# A nanobody against the helical face of ComFB

A tyrosine stood on one helix of the competence protein ComFB from Arcobacteraceae, offering a broad aromatic ring amid acidic, basic and aliphatic neighbors. A nanobody was edited against this surface, and each design was compared with the parent, the best design up to that point. All structures and binding changes came from computation, and none was measured.

Target sequence: MNVIEQLEKLLKTEVLIQVNEEIKVIEKFLLKQKDSEDLKVELDYMLDVKKYYEQVLLHIDKKILSEEDAVKILQDLEDMRDDEDDI

Starting nanobody: EVKLVESGGGLVQPGGSLRLSCAASGSYIIFLAMGWYRQTPGKQRDLVADISISDRTNYGDSVKGRFTISRDNTKNTVYLQMNSLKPEDTAVYYCYGRDIKGNIYWGQGTQVTVSS

Here is the predicted structure of the unmutated complex.
């Protein structure tokens, strides 16, 4: 499986699922705390993250995304996973 | 390497209009939050306008209703349409971009002068 196929699989089966779950959690908290600017900022950030990865998938589908870019995105995702394991 | 190049600055009379352009290379602008800051001598850079990856826009209070930020993904370019220009809009205008890792990229700046 080449790096573009690995990235596509990771985005569809893990990353976007986790991002959508986080968005749902934030939206539930906002129902209880409708004035929270911190939750609004967090939601806006997660919506941008979701859009970013959706656009990566679009570039994969259009065969625009290079293998070099795919490697960089995979490395970024691996770095973010390591940070999540920290306290 | 992301590079941002501004153009469209110049001298204009009060009440006039200018359109600034920011051409990006090294990344597609659909992967960046993009925006404009301006700076006058002796002051901090002030937010003029930004547009998020999700196309949400935000404007500085002094420019709301007069300035419009937009993007053209086919030209990989962000625009700032500046209408009803005033002398206090005189500044160096900087394009910026921010990727999802938080890296910030600045253009070189373009001078806008509003004077009779």
């Amino acid at each position: 499986m080449n790096v573009i196929e690995q990235l596509e699989k990771l985005l569809k089966t893990e990353v976007l699922i986790q991002v959508n779950e986080e968005i749902k959690v934030i939206e539930k908290f906002l129902l209880k705390q409708k004035d929270s600017e911190d939750l609004k900022v967090e939601l806006d950030y997660m919506l941008d993250v979701k859009k970013y990865y959706e656009q990566v998938l679009l570039h994969i589908d259009k065969k625009i995304l290079s293998e070099e870019d795919a490697v960089k995105i995979l490395q970024d995702l691996e770095d973010m996973r390591d940070d999540e394991d920290d306290i | 390497e992301v590079k941002l190049v501004e153009s469209g600055g110049g001298l204009v009379q009060p009440g006039g209009s200018l359109r600034l352009s920011c051409a990006a290379s090294g990344s597609y602008i659909i992967f960046l939050a993009m925006g404009w800051y301006r700076q006058t001598p002796g002051k901090q850079r002030d937010l003029v306008a930004d547009i998020s990856i999700s196309d949400r826009t935000n404007y500085g209070d002094s420019v709301k209703g007069r300035f419009t930020i937009s993007r053209d993904n086919t030209k990989n370019t962000v625009y700032l349409q500046m209408n009803s220009l005033k002398p206090e809009d005189t500044a160096v205008y900087y394009c910026y971009g921010r990727d999802i890792k938080g890296n910030i990229y600045w253009g070189q700046g373009t001078q806008v002068t509003v004077s009779s």

Numbering ran sequentially along each chain, without an antibody numbering scheme. The tyrosine was target Tyr52, and every edit was in the nanobody.

## S54T + I100L

Ser54 in CDR2 hydrogen-bonded to target Asp48 and the backbone of Leu47, while Ile100 in CDR3 rested on target Tyr52. With threonine and leucine in their places, the design was predicted to bind far worse. No reliable pose emerged, leaving no contacts to explain why such conservative edits cost so much.

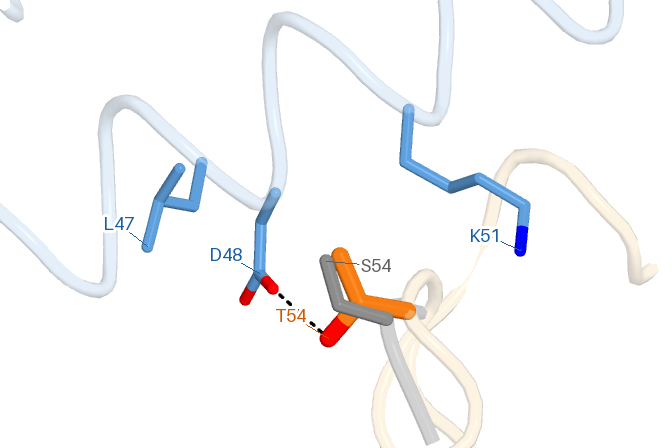
S54T beside target Leu47, Asp48 and Lys51, with the old side chain gray, the new one orange and target residues blue. Here and below, any dashes link polar atoms that lie close in one sampled model; the description keeps to bonds found in a majority of the models.

## Y28Q + I30L

In CDR1, Tyr28 lay against target His59 and Ile64. Ile30 touched His59 and Gln55, with a backbone hydrogen bond to the latter. Predicted binding was essentially unchanged, and the parent stayed. Gln28 only grazed His59, and Leu30 kept just the Gln55 contacts. New backbone hydrogen bonds, from Ile53 to target Asp48 and Ile100 to target Tyr45, may have offset the losses.

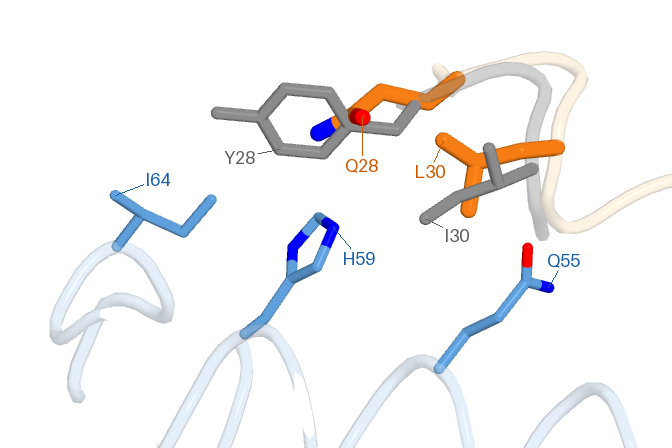
Y28Q and I30L with target Gln55, His59 and Ile64.

## S54V + R56Y + I100F

These edits replaced Ser54, bonded to target Asp48; Arg56 in CDR2, salt-bridged to Asp44 and Asp48; and Ile100, against target Tyr52. The combination was computed to be highly unfavorable, and its placement was uncertain. Removing both a hydroxyl and a positive charge probably left the acidic patch short of partners, although Phe100 could also have contributed.

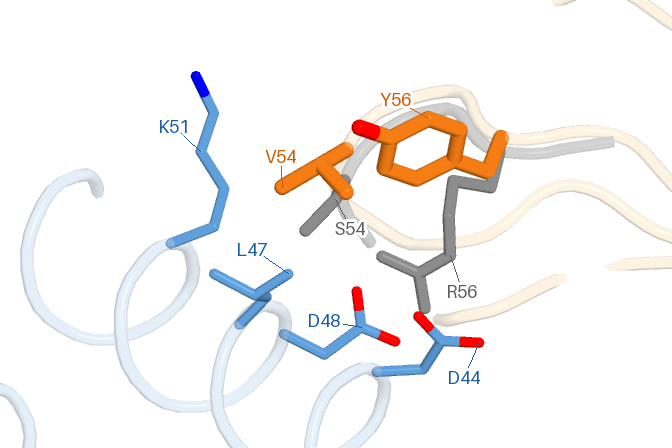
S54V and R56Y, laid onto the earlier pose, with target Asp44, Leu47, Asp48 and Lys51.

## F31K + S52Y

Phe31 in CDR1 covered target Tyr52, Gln55, Val56 and His59, and the nanobody's Ser52 in CDR2 hydrogen-bonded to Asp48. The design was expected to be a much weaker binder and could not be placed with confidence. Lysine plausibly brought charge to a largely nonpolar patch, while tyrosine demanded more room than serine.

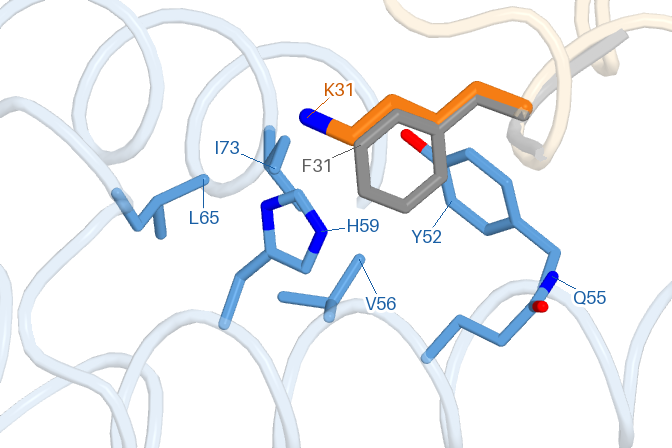
F31K, laid onto the earlier pose, with target Tyr52, Gln55, Val56, His59, Leu65 and Ile73.

## I53L + R56N

Ile53 in CDR2 nestled among target Asp48, Lys51 and Tyr52, and Arg56 paired with Asp44 and Asp48. Far worse binding was predicted, again without a dependable pose. Short, neutral asparagine could not have reproduced the salt bridges, but that cost was inseparable from any effect of leucine's different branching.

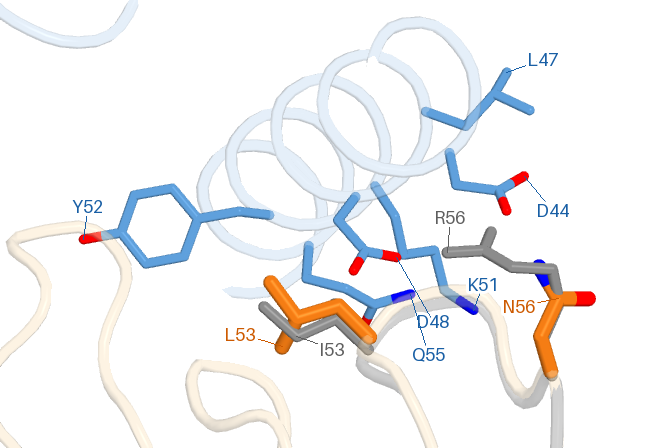
I53L and R56N with target Asp44, Leu47, Asp48, Lys51, Tyr52 and Gln55.

## Y28N + S52Y

Tyr28 had contacted target His59 and Ile64, and Ser52 had bonded to Asp48. This pair was computed to be unfavorable. Asn28 scarcely reached His59, and the nanobody's new Tyr52 only brushed Asp48. Ser54 lost its bond to target Leu47, though Ile100 gained Met80. Because a pose survived S52Y here, F31K seemed the likelier cause of the earlier collapse.

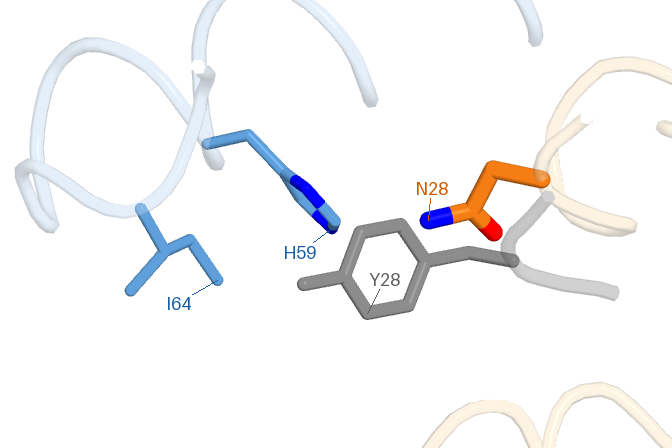
Y28N with target His59 and Ile64.

## Y28H

A smaller ring replaced Tyr28, which spanned target His59 and Ile64. The design was predicted to bind worse. His28 still met His59 but no longer Ile64, suggesting that the larger ring's reach toward nonpolar surface had been useful.

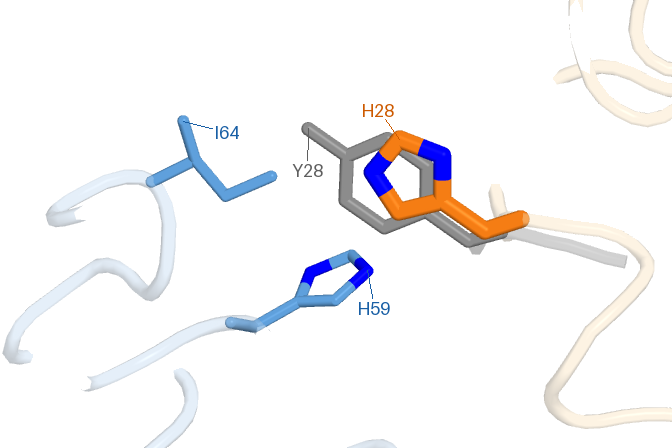
Y28H with target His59 and Ile64.

## Y28R + F31Y + I100F

Tyr28 had touched target His59 and Ile64, Phe31 the stretch from target Tyr52 to His59, and Ile100 that same tyrosine. A much weaker binder was expected, and no convincing complex formed. The added charge, hydroxyl and bulk might each have disturbed these largely nonpolar contacts.

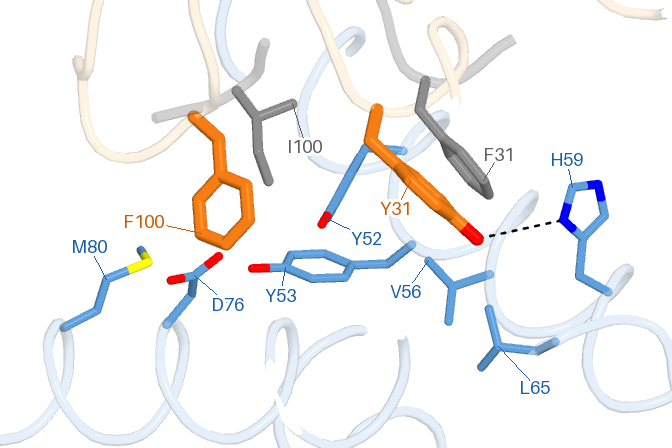
F31Y and I100F with target Tyr52, Tyr53, Val56, His59, Leu65, Asp76 and Met80.

## S54T + I100F

Threonine again replaced Ser54, the partner of target Leu47 and Asp48, while phenylalanine replaced Ile100 beside target Tyr52. The design was predicted to bind far worse, with its pose unresolved. Every replacement of Ile100 so far had coincided with this result, but none had been made alone.

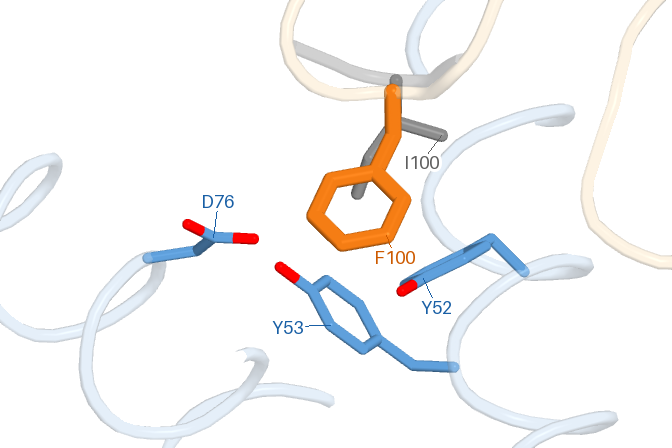
I100F, laid onto the earlier pose, with target Tyr52, Tyr53 and Asp76.

## F31V + I53Y + S54N

Phe31 had covered target Tyr52, Gln55, Val56 and His59; Ile53 had met Asp48, Lys51 and Tyr52; and Ser54 had bonded to Leu47 and Asp48. The edits were computed to be unfavorable. The nanobody's Tyr53 and Asn54 preserved the old contacts, but Val31 made no lasting ones. The pose shifted, bringing Tyr28 to target Leu65 and taking Ile30 off Gln55. Lost CDR1 packing was a plausible cause.

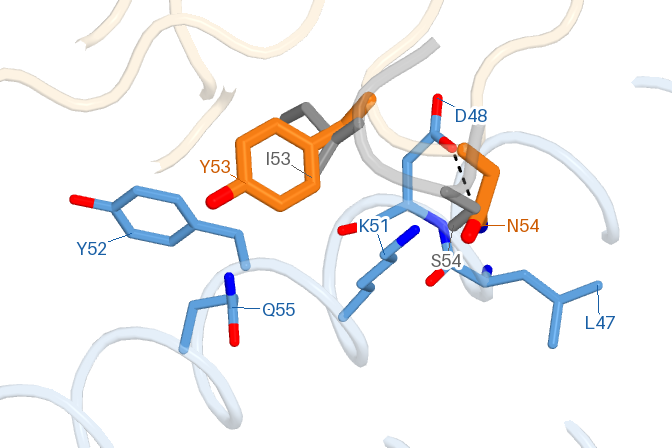
I53Y and S54N with target Leu47, Asp48, Lys51, Tyr52 and Gln55.

## I30L + I53E

Ile30 had touched target Gln55 and His59, and Ile53 had sat among Asp48, Lys51 and Tyr52. This design was predicted to bind far better and became the parent.

The nanobody shifted. Leu30 now covered target Tyr52, Gln55, Val56 and His59, while Phe31 withdrew from the first two. Tyr28 exchanged target Ile64 for Leu65 and Asp69 and hydrogen-bonded to His59. Glu53 kept isoleucine's neighbors, and its charge may have suited Lys51, although no salt bridge appeared.

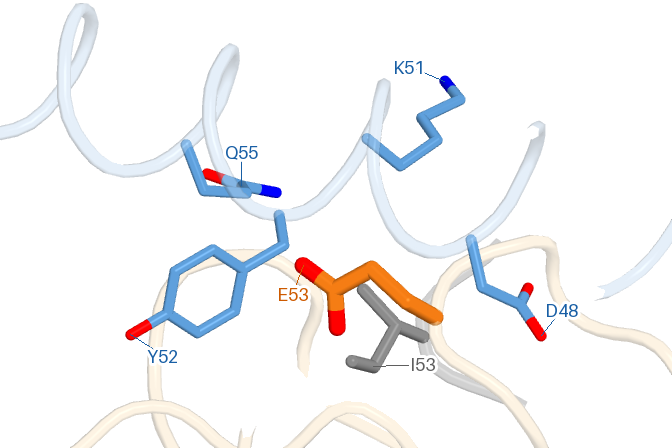
I53E with target Asp48, Lys51, Tyr52 and Gln55.

## E53Q

Glu53, beside target Asp48, Lys51 and Tyr52, became its neutral amide counterpart. The edit was computed to be highly unfavorable, and no trustworthy pose remained. Charge therefore seemed to matter for a polar side chain here, although uncharged isoleucine had supported a pose.

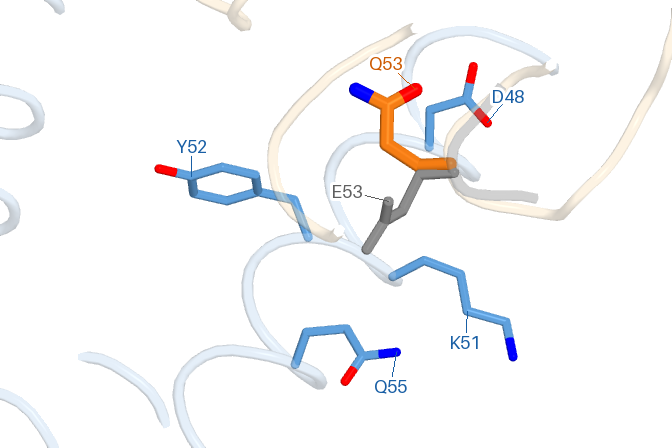
E53Q, laid onto the earlier pose, with target Asp48, Lys51, Tyr52 and Gln55.

## I100S

In the new parent, Ile100 contacted target Val49, Tyr52 and Met80. With serine there, the design was expected to be a much weaker binder and had no well-defined placement. A small polar side chain probably left this hydrophobic patch unfilled.

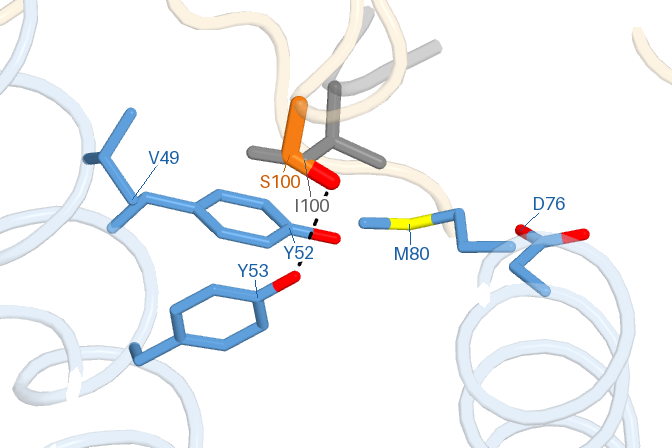
I100S with target Val49, Tyr52, Tyr53, Asp76 and Met80.

## L30I

Leu30, lying across target Tyr52, Gln55, Val56 and His59, reverted to isoleucine. Better binding was predicted, and this became the parent. Ile30 kept those contacts except Val56, so contacts did not explain the gain. The design now differed from the start only by I53E, which showed that the glutamate could deliver the predicted improvement without Leu30.

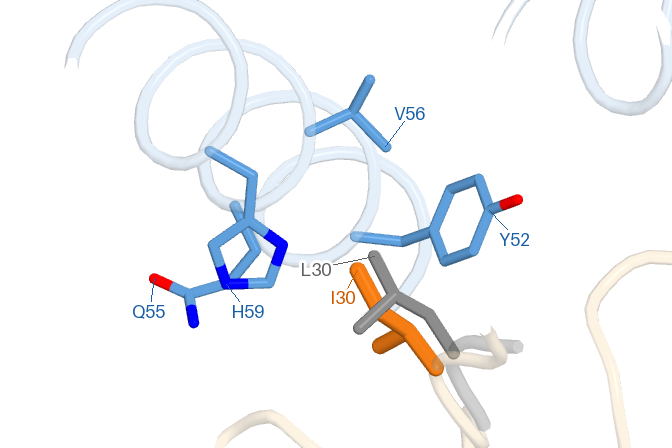
L30I with target Tyr52, Gln55, Val56 and His59.

## Y28F + E53I + S54T

Tyr28 had hydrogen-bonded to target His59 and touched Leu65 and Asp69. Glu53 had lain against Asp48 and Lys51, and Ser54 had bonded to Asp48. The design was expected to be a stronger binder, and all three edits were carried forward.

Phe28 kept the ring's packing without the hydrogen bond, and Ile53 added target Tyr52. Thr54 retained a bond to Asp48 while pressing against it and Lys51. Framework Asn73 reached target Gln55, though some contacts lapsed, including Ser52's bond to Asp48. Added nonpolar packing may have outweighed the lost polar interactions, but no edit could be credited alone. Threonine's acceptance here cast further suspicion on the Ile100 replacements that had accompanied it earlier.

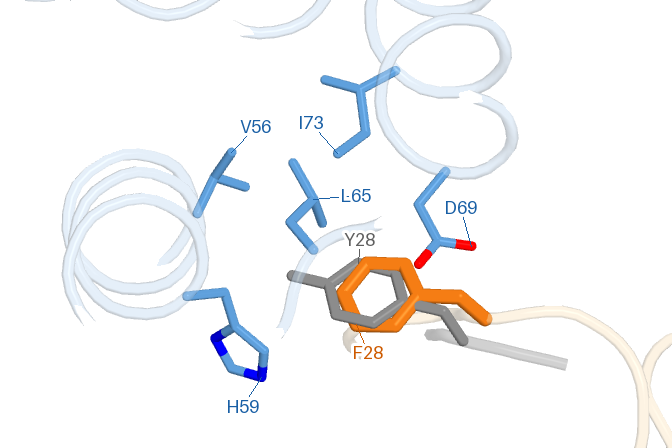
Y28F with target Val56, His59, Leu65, Asp69 and Ile73.

## L32W + T54S + I100V

Leu32 in CDR1 had touched target Asp48 and Tyr52, Thr54 had engaged Asp48 and Lys51, and Ile100 had spanned Val49, Tyr52 and Met80. The design was predicted to bind far worse. Trp32 added target Tyr45 and Val49, and Ser54 bonded to Leu47 and Asp48. However, Val100 reached only target Tyr52, and Lys101 lost its salt bridge to Asp79. Tryptophan's wider coverage apparently could not compensate, or its bulk was itself disruptive.

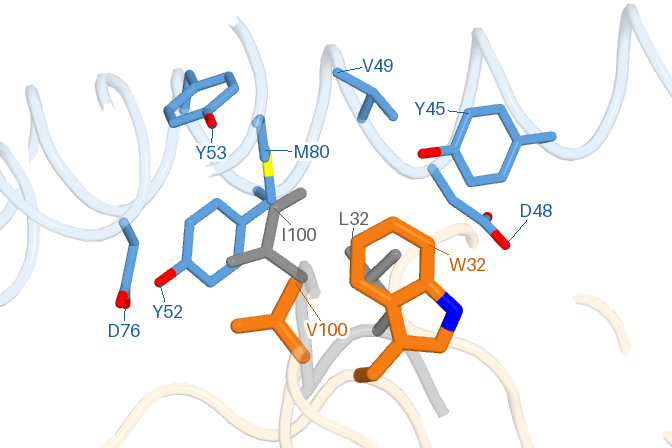
L32W and I100V with target Tyr45, Asp48, Val49, Tyr52, Tyr53, Asp76 and Met80.

## L32F

Phenylalanine replaced Leu32, which rested against target Asp48 and Tyr52. This single edit was computed to be highly unfavorable. Phe32 held no persistent contact with the target, although Thr54 gained Leu47. A rigid ring presumably could not settle where leucine had fitted.

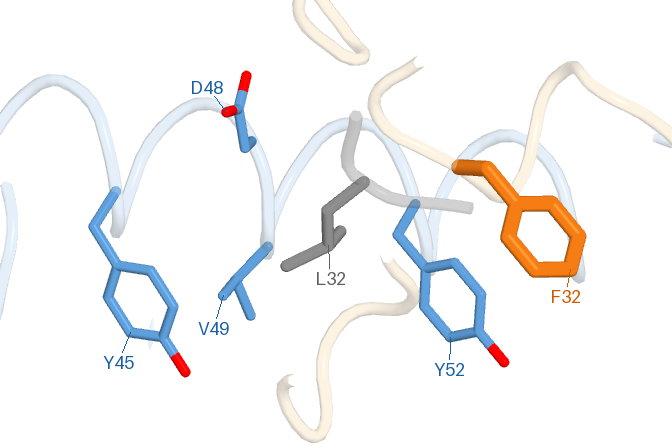
L32F with target Tyr45, Asp48, Val49 and Tyr52.

## What the target favored

The best design came from Y28F + E53I + S54T and, after the reversions, differed from the start only by Y28F + S54T. It was predicted to bind far better than the starting nanobody, with a confidently modelled interface.

Final nanobody: EVKLVESGGGLVQPGGSLRLSCAASGSFIIFLAMGWYRQTPGKQRDLVADISITDRTNYGDSVKGRFTISRDNTKNTVYLQMNSLKPEDTAVYYCYGRDIKGNIYWGQGTQVTVSS

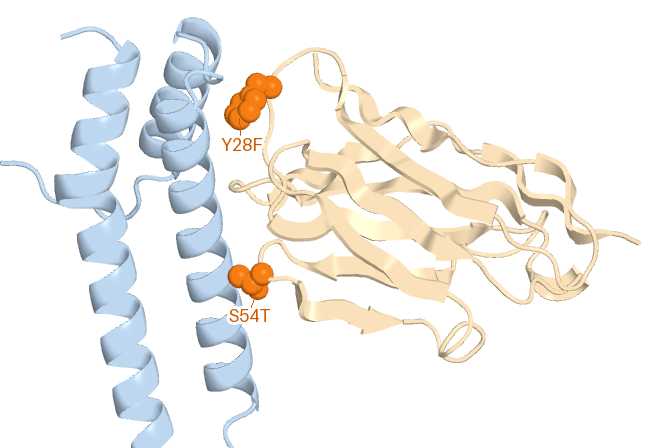
The final complex, with the target pale blue, the nanobody pale orange and side chains that differ from the start as orange spheres.

The predictions favored branched aliphatic side chains around target Tyr52, supplied by the nanobody's Ile30, Leu32, Ile53 and Ile100. Ile100 also reached target Val49 and Met80, and every design that replaced it was predicted to bind far worse, though only serine was tested alone. Position 53 also accepted glutamate, but not glutamine in the same setting. At position 28, a phenyl ring suited target His59, Leu65 and Asp69 without needing a hydroxyl.

The target's acidic residues favored polar and basic partners. Thr54 supplied a hydrogen bond to Asp48, Arg56 paired with Asp44 and Asp48, and Lys101 paired with Asp76 and Asp79.

The predictions argued against aromatic bulk at position 32 and histidine at 28. On the less certain evidence of combined edits, they also discouraged removing Arg56, enlarging Ser52 or replacing Phe31, even though the last two residues made no steady contact in the final complex.